Designing a small binder for a SnoaL-like protein

How does a small helical protein grip a site where oily side chains lie beside charged groups and exposed backbone? Burying nonpolar surface is favorable, but any polar group that loses its water needs a new partner. The target here is a SnoaL-like domain-containing protein from Pseudomonadota, and the binder has 75 residues.

Target sequence: MTPLTEARIANVRNHMALEVTHDWDAVIATFEHPRYEMHGGGQVFDGEAAVRRYFELSRTPFPDQDNEIISIAADEDKDTVLVEFWLTGTHTGPLRVGDKTIEPTGRSFRVRMAATFEFAPGSDRIICERPYFDQGAVLRALDLA

Starting binder: MVDYSRLTPEQRAAVERLAELKRRLRAAGLSEEEVYERAQEWADEYYFWNLPVLPVLQRVLRAFEAEIERKRRRR

Co-folded model of the target and the binder:
Amino acid sequence: MTPLTEARIANVRNHMALEVTHDWDAVIATFEHPRYEMHGGGQVFDGEAAVRRYFELSRTPFPDQDNEIISIAADEDKDTVLVEFWLTGTHTGPLRVGDKTIEPTGRSFRVRMAATFEFAPGSDRIICERPYFDQGAVLRALDLA
Amino acid sequence: MVDYSRLTPEQRAAVERLAELKRRLRAAGLSEEEVYERAQEWADEYYFWNLPVLPVLQRVLRAFEAEIERKRRRR
């Protein structure tokens, strides 16, 4: 494993740990270019302002979201790191679904997810994160879908 | 192109709300690029967790973005 690959893996671990703290300035600092490309719904949040909206949208209903890394691997030839993890959270904030708001149920979820991280060439800084975030799995775990 | 005949009532209602939002923003004088950006933000805010609806709205929005790009290439 090269020093660059080690640094990339370390940055991904740091990025995921920082997300738990809601220190969004620190999370954004792990990027060279802040960008999230969402699986499922197909949304793209490109740039700092859009990425901060993503943080708010994803965390408002589940402010205690946490992750438990299962495995992490690098593809050095593709400048990428792949992570499989458990995503956990508790429904303690308002959850908007169209014109309705679902009040906190207090139910918890624990769902298996993955994400990929793309890096600038020669850099340990992220230029795109692609979470394979299954909103349906979360809602089903909460008995809301 | 979204096939409206295959949409559920909830999906169709959301597409109609998007169309209404676009009309209001255009009437307020916003450029097509600004209309797209505001419409995307609206869809994210209200439908991020609405899984039956969100993919349909994103297909409509991607088609709208593609139209904007085609018109720019003609200039």

The structures and the direction of every binding change are computational predictions, unconfirmed by measurement. Mutations are always in the binder, and each design is compared with the parent sequence, the best one so far.

1. What happens with Phe48Asp + Asn50Phe? Predicted affinity falls sharply, and no reliable complex emerges. In the parent, the loop residue Phe48 nestles among the target's Phe45, Tyr54, Leu57, Ser58 and Phe133, while Asn50 touches target Val97. Burying a carboxylate in that largely nonpolar pocket is probably costly, though the two mutations are not separated.

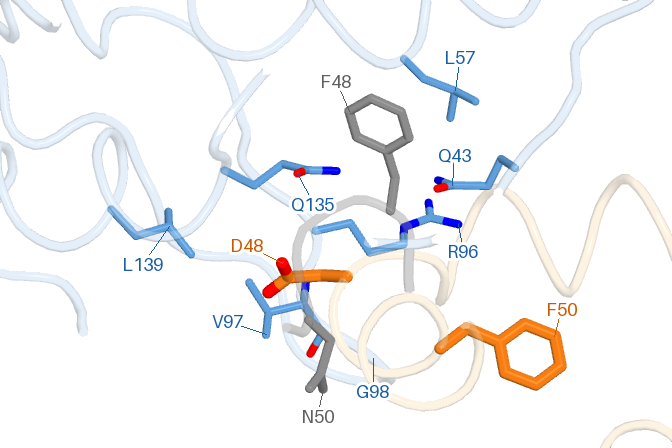
Phe48Asp + Asn50Phe overlaid on the parent's pose near target Leu57, Val97 and Gln135, with old side chains gray, new ones orange and target residues blue. Each close-up shows one of several predicted models, with close polar atoms joined by dashes; the discussion ignores those that don't recur across predictions.

2. How does Glu41Phe + Arg62Pro fare? It is far less likely to bind, by the model, which cannot place it with confidence. Phenylalanine cannot replace Glu41's salt bridge from helix 2 to target Arg53. Arg62 only grazes the target, but proline there may distort helix 3.

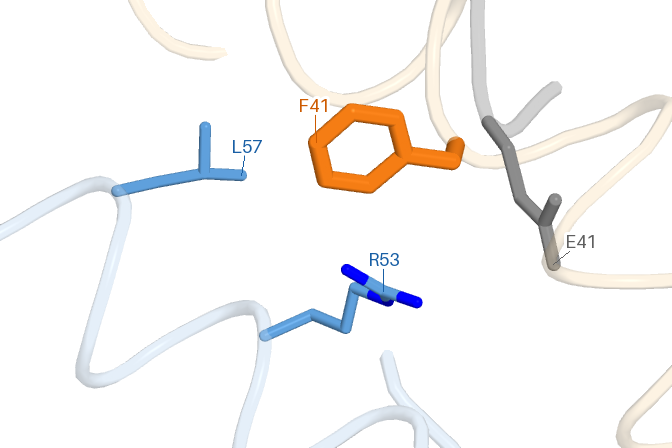
Glu41Phe beside target Arg53 and Leu57.

3. And Tyr46Ala + Asn50Tyr? Predicted affinity rises, and this becomes the parent sequence. Ala46, in helix 2, gives up tyrosine's packing on target Arg96 but keeps the backbone hydrogen bond to target Gly98, which needs no ring. Tyr50 meets target Val97 as asparagine did, perhaps covering that nonpolar side chain better. The gain belongs to the pair, and comes despite Glu45 losing its salt bridge to target Arg96.

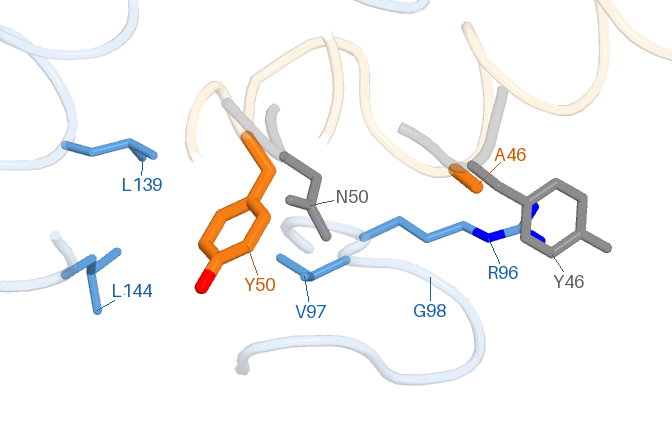
Tyr46Ala + Asn50Tyr near target Arg96, Val97 and Gly98.

4. What does Asp44Ser + Leu51Tyr do? Predicted affinity is about the same, so the parent stays. In helix 2, Ser44 trades packing on target Phe45 for a hydrogen bond to target Gln43. In helix 3, Tyr51 keeps leucine's contact with target Gln135 and adds Gly136. New contacts need not bring a net gain.

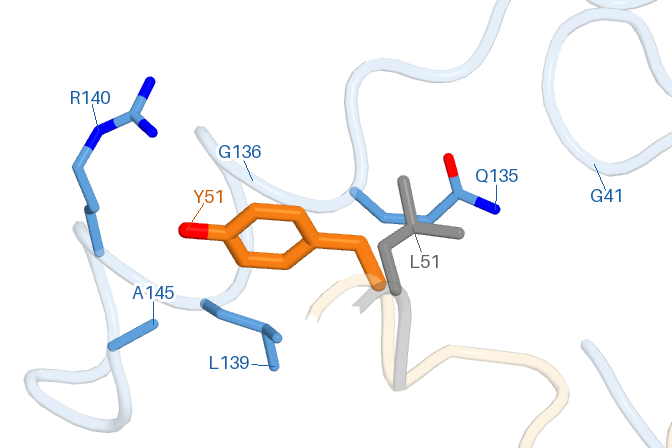
Leu51Tyr beside target Gln135 and Gly136.

5. What about Arg17Ile + Glu45Asp + Tyr50His + Leu51Phe? The result is a large predicted loss. Isoleucine cannot make Arg17's salt bridge from helix 1 to target Asp99, and Phe51 only brushes target Gln135. Asp45 leaves target Leu57 to pair with Arg96, while His50 stays on target Val97. The broken bridge is one plausible cause among several.

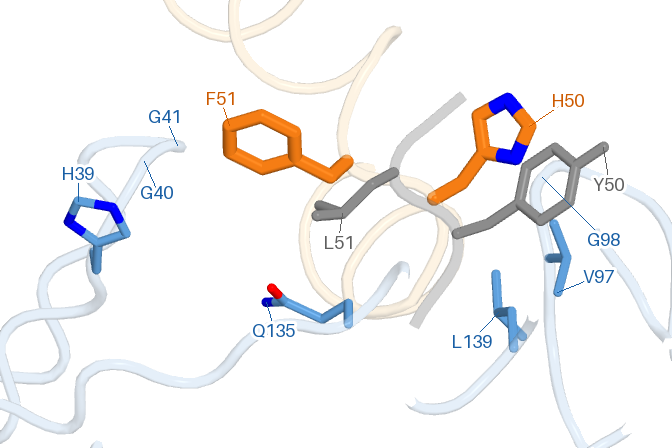
Leu51Phe + Tyr50His near target Val97 and Gln135.

6. Where does Leu51Glu + Gln58Asn lead? To a predicted gain, and both mutations are carried forward. Glu51 lies against target Gln135 and Gly136, where leucine touched Gln135, and residue 58 shifts from target Gln43 to Gly41. Both helix 3 positions face polar groups and exposed backbone, but these modest shifts do not clearly explain the gain.

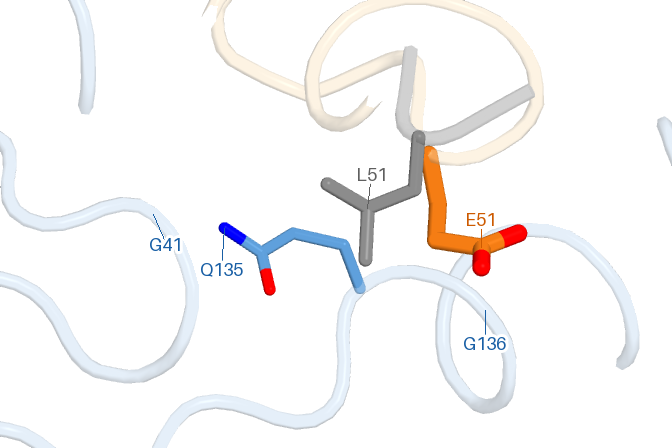
Leu51Glu beside target Gly41, Gln135 and Gly136.

7. What follows from Arg17Met + Tyr47Leu? Predicted affinity is much lower, with no dependable binding mode. The parent's Arg17 pairs with target Asp99, and Tyr47, at the end of helix 2, rests on target Val97 and Gly98. Removing both the charge and the flat ring may release this whole target loop.

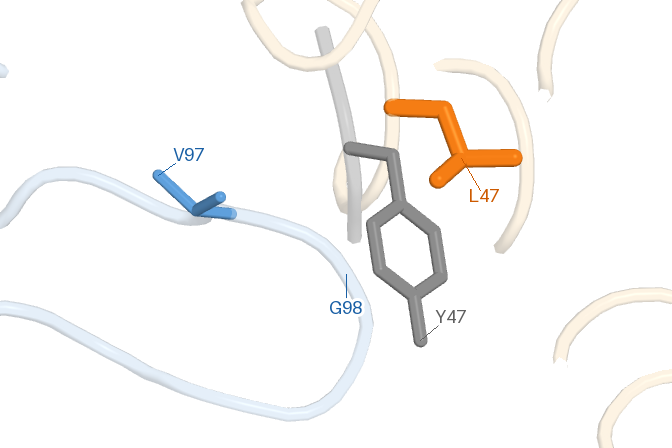
Tyr47Leu beside target Val97 and Gly98.

8. How does Ala19Leu + Leu54Ala + Pro55Arg + Phe64Tyr compare? Predicted affinity is higher, making it the new parent. Leu54 only skimmed target Gln43, whereas Ala54 sits against target Gly41. Pro55 had no stable contact, but Arg55 makes a backbone hydrogen bond to that glycine. Glu41 also regains its salt bridge to target Arg53. A smaller side chain and the removal of proline may let helix 3 settle closer. Residues 19 and 64 have no lasting target contact before or after, though they could act through the fold.

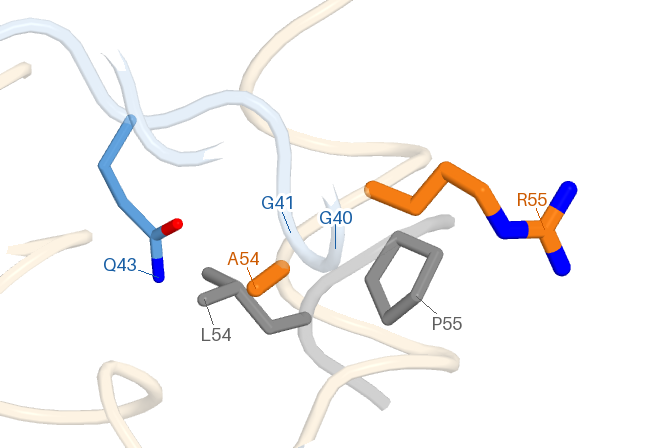
Leu54Ala + Pro55Arg near target Gly40, Gly41 and Gln43.

9. What is the effect of Ala46Pro + Tyr50Val? Predicted affinity drops steeply, and the binder's placement becomes uncertain. Proline has no amide hydrogen and restricts the backbone, so it may upset the geometry of Ala46's bond to target Gly98. Valine also offers target Val97 less surface than tyrosine does.

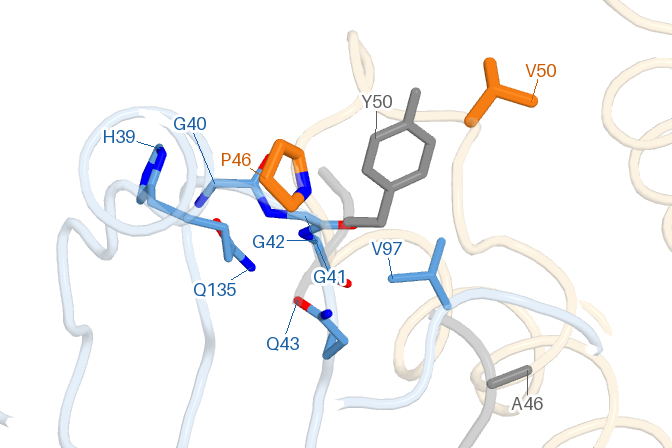
Ala46Pro + Tyr50Val overlaid on the parent's pose, with target Gln43, Val97 and Gln135.

10. And Arg12Lys + Glu32Asp? Predicted affinity is essentially unchanged, and the parent is kept. These positions in helices 1 and 2 retain their charges and make no persistent target contact. Glu45 loses touch with target Leu57 and Arg96, which suggests those contacts are not decisive.

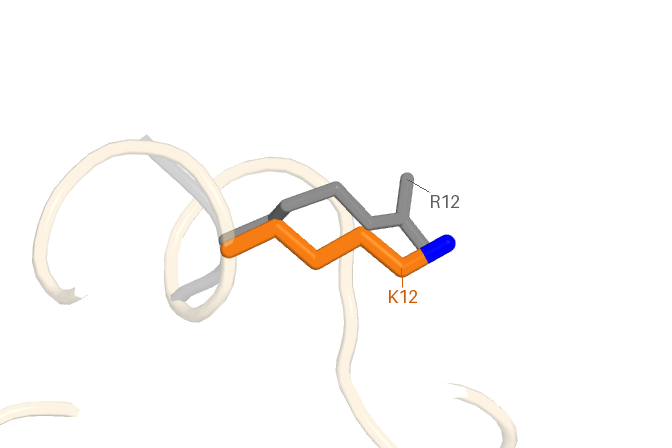
Arg12Lys, with no target residue near enough to draw.

11. What comes of Arg17Ser + Glu45Gln + Phe48Ala + Ala54Asp? It is much less likely to bind, by the model, and has no trustworthy docked structure. The mutations remove the charges that pair with target Asp99 and Arg96, take Phe48's ring from its pocket, and put a carboxylate where Ala54 meets target Gly41. The empty pocket is a likely contributor, but blame cannot be divided.

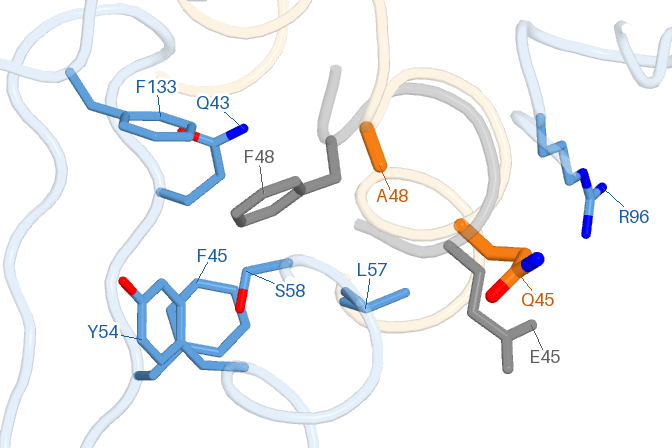
Phe48Ala + Glu45Gln overlaid on the parent's pose, among target Phe45, Tyr54, Leu57, Arg96 and Phe133.

12. What does Ala46Lys + Asn58Gln bring? Predicted affinity holds level, and neither mutation is kept. Lys46 preserves the backbone bond to target Gly98 and adds a salt bridge to target Asp99, but approaches the like charge of target Arg96. Gln58 still touches target Gly42 and Gln43, without asparagine's hydrogen bond to the Gly41 backbone. Gains and costs may cancel.

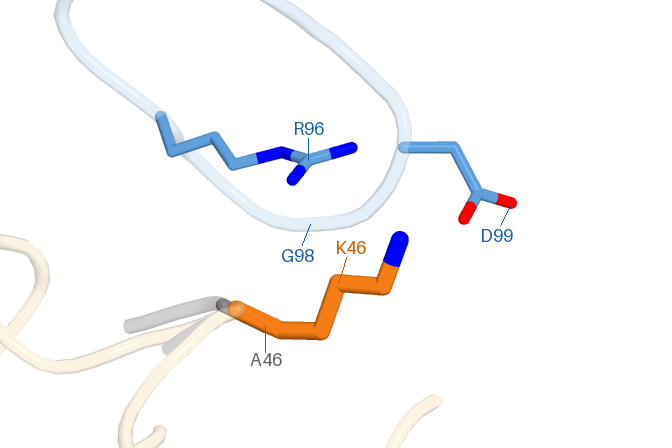
Ala46Lys near target Arg96, Gly98 and Asp99.

13. How about Glu45Asp + Glu51Met + Ala54Met + Arg62Lys? Predicted affinity falls. Asp45 leaves target Leu57 and Arg96 for Arg53, and Glu41 loses its own bridge to that arginine. Met51 keeps target Gly40 but loses Gln135, Met54 moves from target Gly41 to Gln43, and Lys62 preserves the bond to the target's Gly42 backbone. Phe48's backbone bonds to target Gln43 and Gln135 also vanish, so the added bulk may be shifting the neighboring loop.

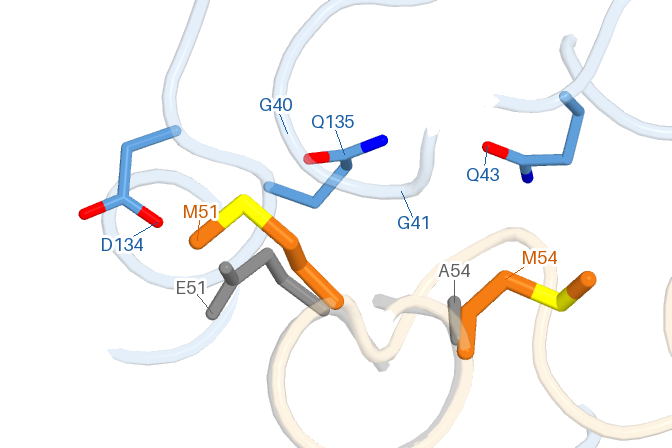
Glu51Met + Ala54Met near target Gly40, Gly41, Gln43 and Gln135.

14. What does the model make of Phe48Ile + Arg62Gln? Predicted affinity is lower. Ile48 still reaches target Tyr54 and Leu57, but no longer Phe45, Ser58 or Phe133. Gln62 loses arginine's hydrogen bond to the target's Gly42 backbone. A branched aliphatic group seems to fill the pocket less fully than a ring, though either mutation could matter.

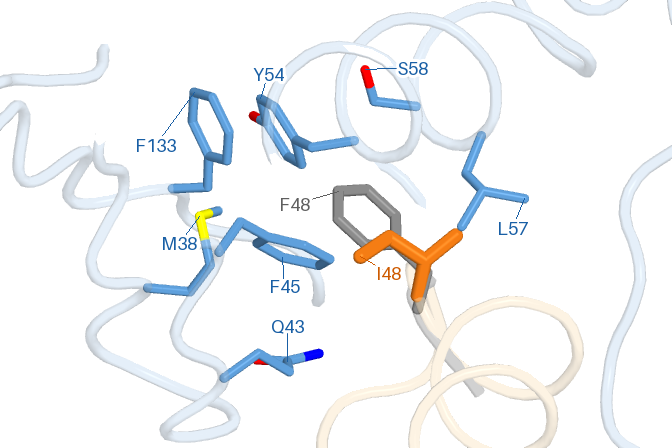
Phe48Ile among target Phe45, Tyr54, Leu57 and Phe133.

15. Where does Ala46Leu + Phe48Trp + Glu51Ala + Asn58Phe land? It is a predicted loss. Trp48 reaches target Met38 but loses Ser58 and Phe133. Leu46 adds packing on target Arg96, Ala51 scarcely meets target Gln135, and Phe58 cannot make asparagine's hydrogen bond to target Gly41. Ala54 and Arg55 lose that glycine too, suggesting that the larger rings displace helix 3.

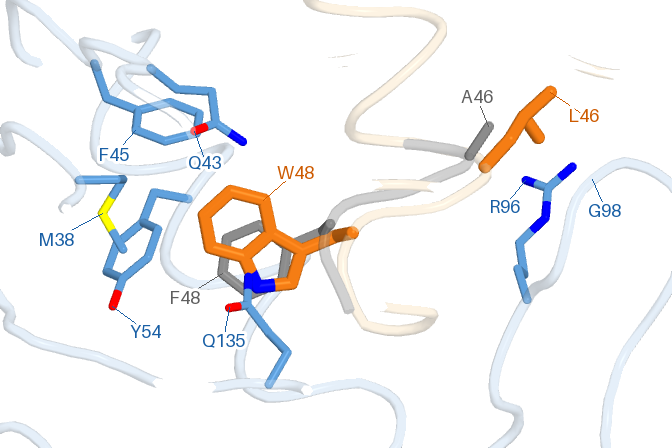
Phe48Trp + Ala46Leu near target Met38, Phe45, Tyr54 and Arg96.

16. What happens with Asp44Asn + Tyr47Leu + Tyr50Phe + Ala54Ser? Predicted affinity is far lower, and no convincing complex forms. The mutations at 44, 50 and 54, which face target Phe45, Val97 and Gly41 respectively, are chemically mild. Tyr47Leu, shared with design 7, again removes the ring from target Val97 and Gly98. That makes it the leading suspect, although it is not tested alone.

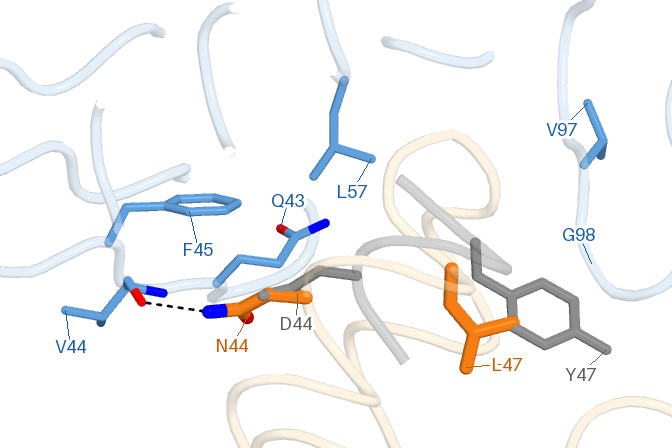
Asp44Asn + Tyr47Leu near target Phe45, Val97 and Gly98.

17. And Ala46Asn + Arg55Pro? This design is less likely to bind, by the model. Asn46 keeps the backbone bond to target Gly98 and hydrogen-bonds to target Arg96, whose bridge to Glu45 disappears. Pro55 loses the backbone bond to target Gly41. This echoes design 8 in reverse, supporting the inference that proline suits position 55 poorly.

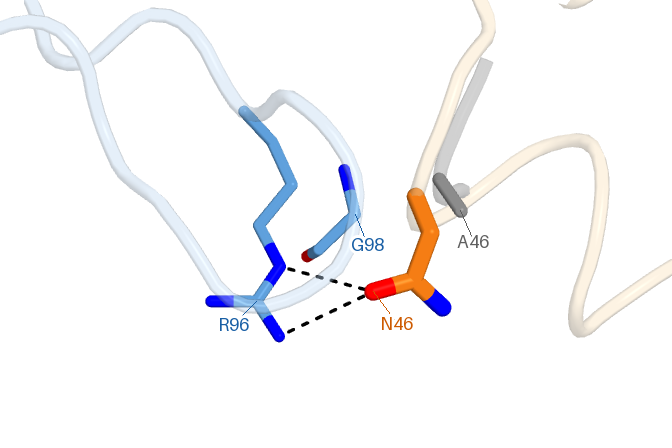
Ala46Asn beside target Arg96 and Gly98.

18. What does Ala46Asp + Trp49Tyr do? Predicted affinity falls a long way. In the loop, Tyr49 retains tryptophan's packing on target Ser58, Pro61, Phe62, Leu95 and Phe133, but loses Gln135 and Val138. Its hydrogen bonds go to target Gln65 and the Ser58 backbone instead of the Leu57 backbone. Asp46 pairs with target Arg96, while the bridges from Glu45 to that arginine and from Arg17 to target Asp99 break. Both poorer pocket filling and rearranged charges may contribute.

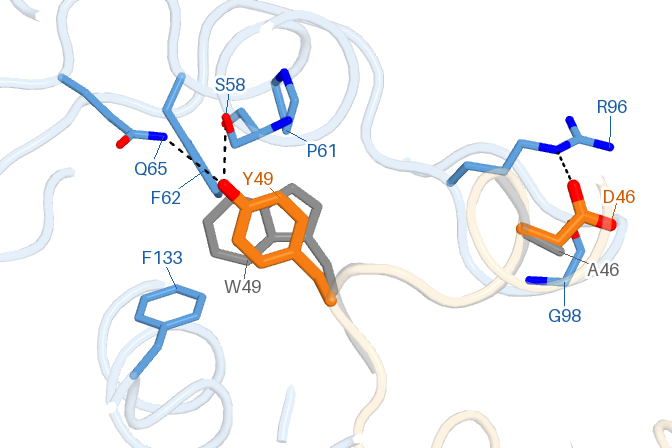
Trp49Tyr + Ala46Asp near target Pro61, Phe62, Gln65, Arg96 and Phe133.

19. How does Glu41Val + Tyr47His + Phe48Pro + Arg55Ser fare? The predicted loss is large, with no reliable placement. Val41 cannot pair with target Arg53, His47 offers target Val97 a smaller, more polar ring, and Pro48 removes the pocket's phenyl group while constraining the loop. Ser55 could in principle retain the backbone bond to target Gly41, so the other mutations seem likelier causes.

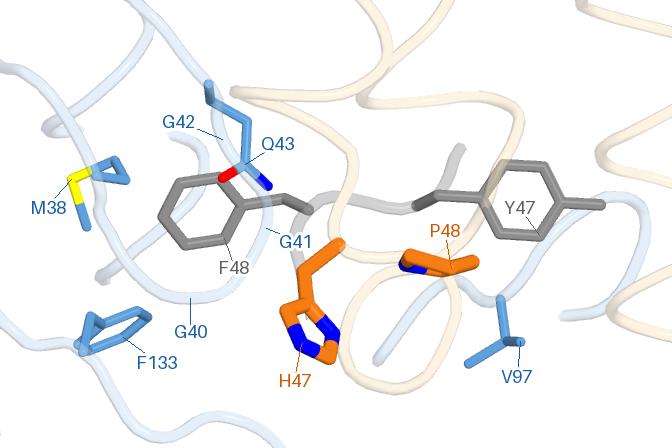
Phe48Pro + Tyr47His overlaid on the parent's pose, near target Met38, Gln43, Val97 and Phe133.

The best overall is design 8, carrying Ala19Leu + Tyr46Ala + Asn50Tyr + Leu51Glu + Leu54Ala + Pro55Arg + Gln58Asn + Phe64Tyr. Its predicted affinity is far higher than the starting binder's, and its interface is modelled with confidence.

Final binder: MVDYSRLTPEQRAAVERLLELKRRLRAAGLSEEEVYERAQEWADEAYFWYEPVARVLNRVLRAYEAEIERKRRRR

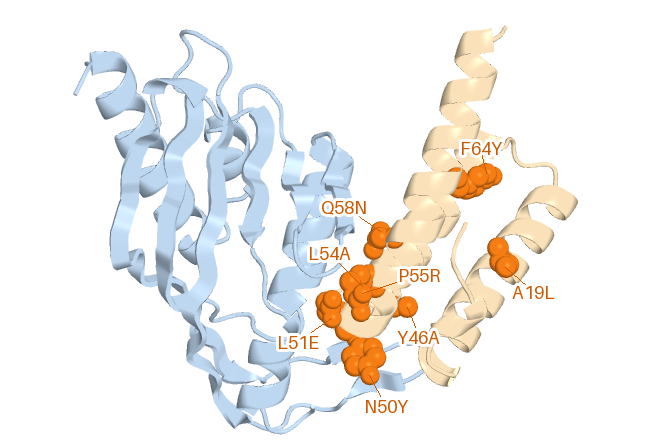
The whole final complex, with the target pale blue, the binder pale orange and side chains that differ from the start as orange spheres.

What does this target want? Since mutations come in groups, each preference is an inference. The predictions favor an aromatic center: binder Phe48 among target Phe45, Tyr54, Leu57 and Phe133, binder Trp49 against target Pro61, Phe62, Leu95 and Val138, and binder tyrosines at 47 and 50 on target Val97. Every design that replaces residue 47, 48 or 49 shows a predicted loss.

Around that center, the predictions favor keeping binder Arg17 opposite target Asp99 and binder Glu41 opposite target Arg53. Binder position 46 bonds to target Gly98 through its backbone, so alanine suffices. Along the target's Gly40 to Gln43 stretch, they favor a small residue at binder position 54 and polar ones at 51, 55, 58 and 62. They argue against charge or a change of size at 48, added bulk at 54 and 58, and proline at 46, 48, 55 or 62.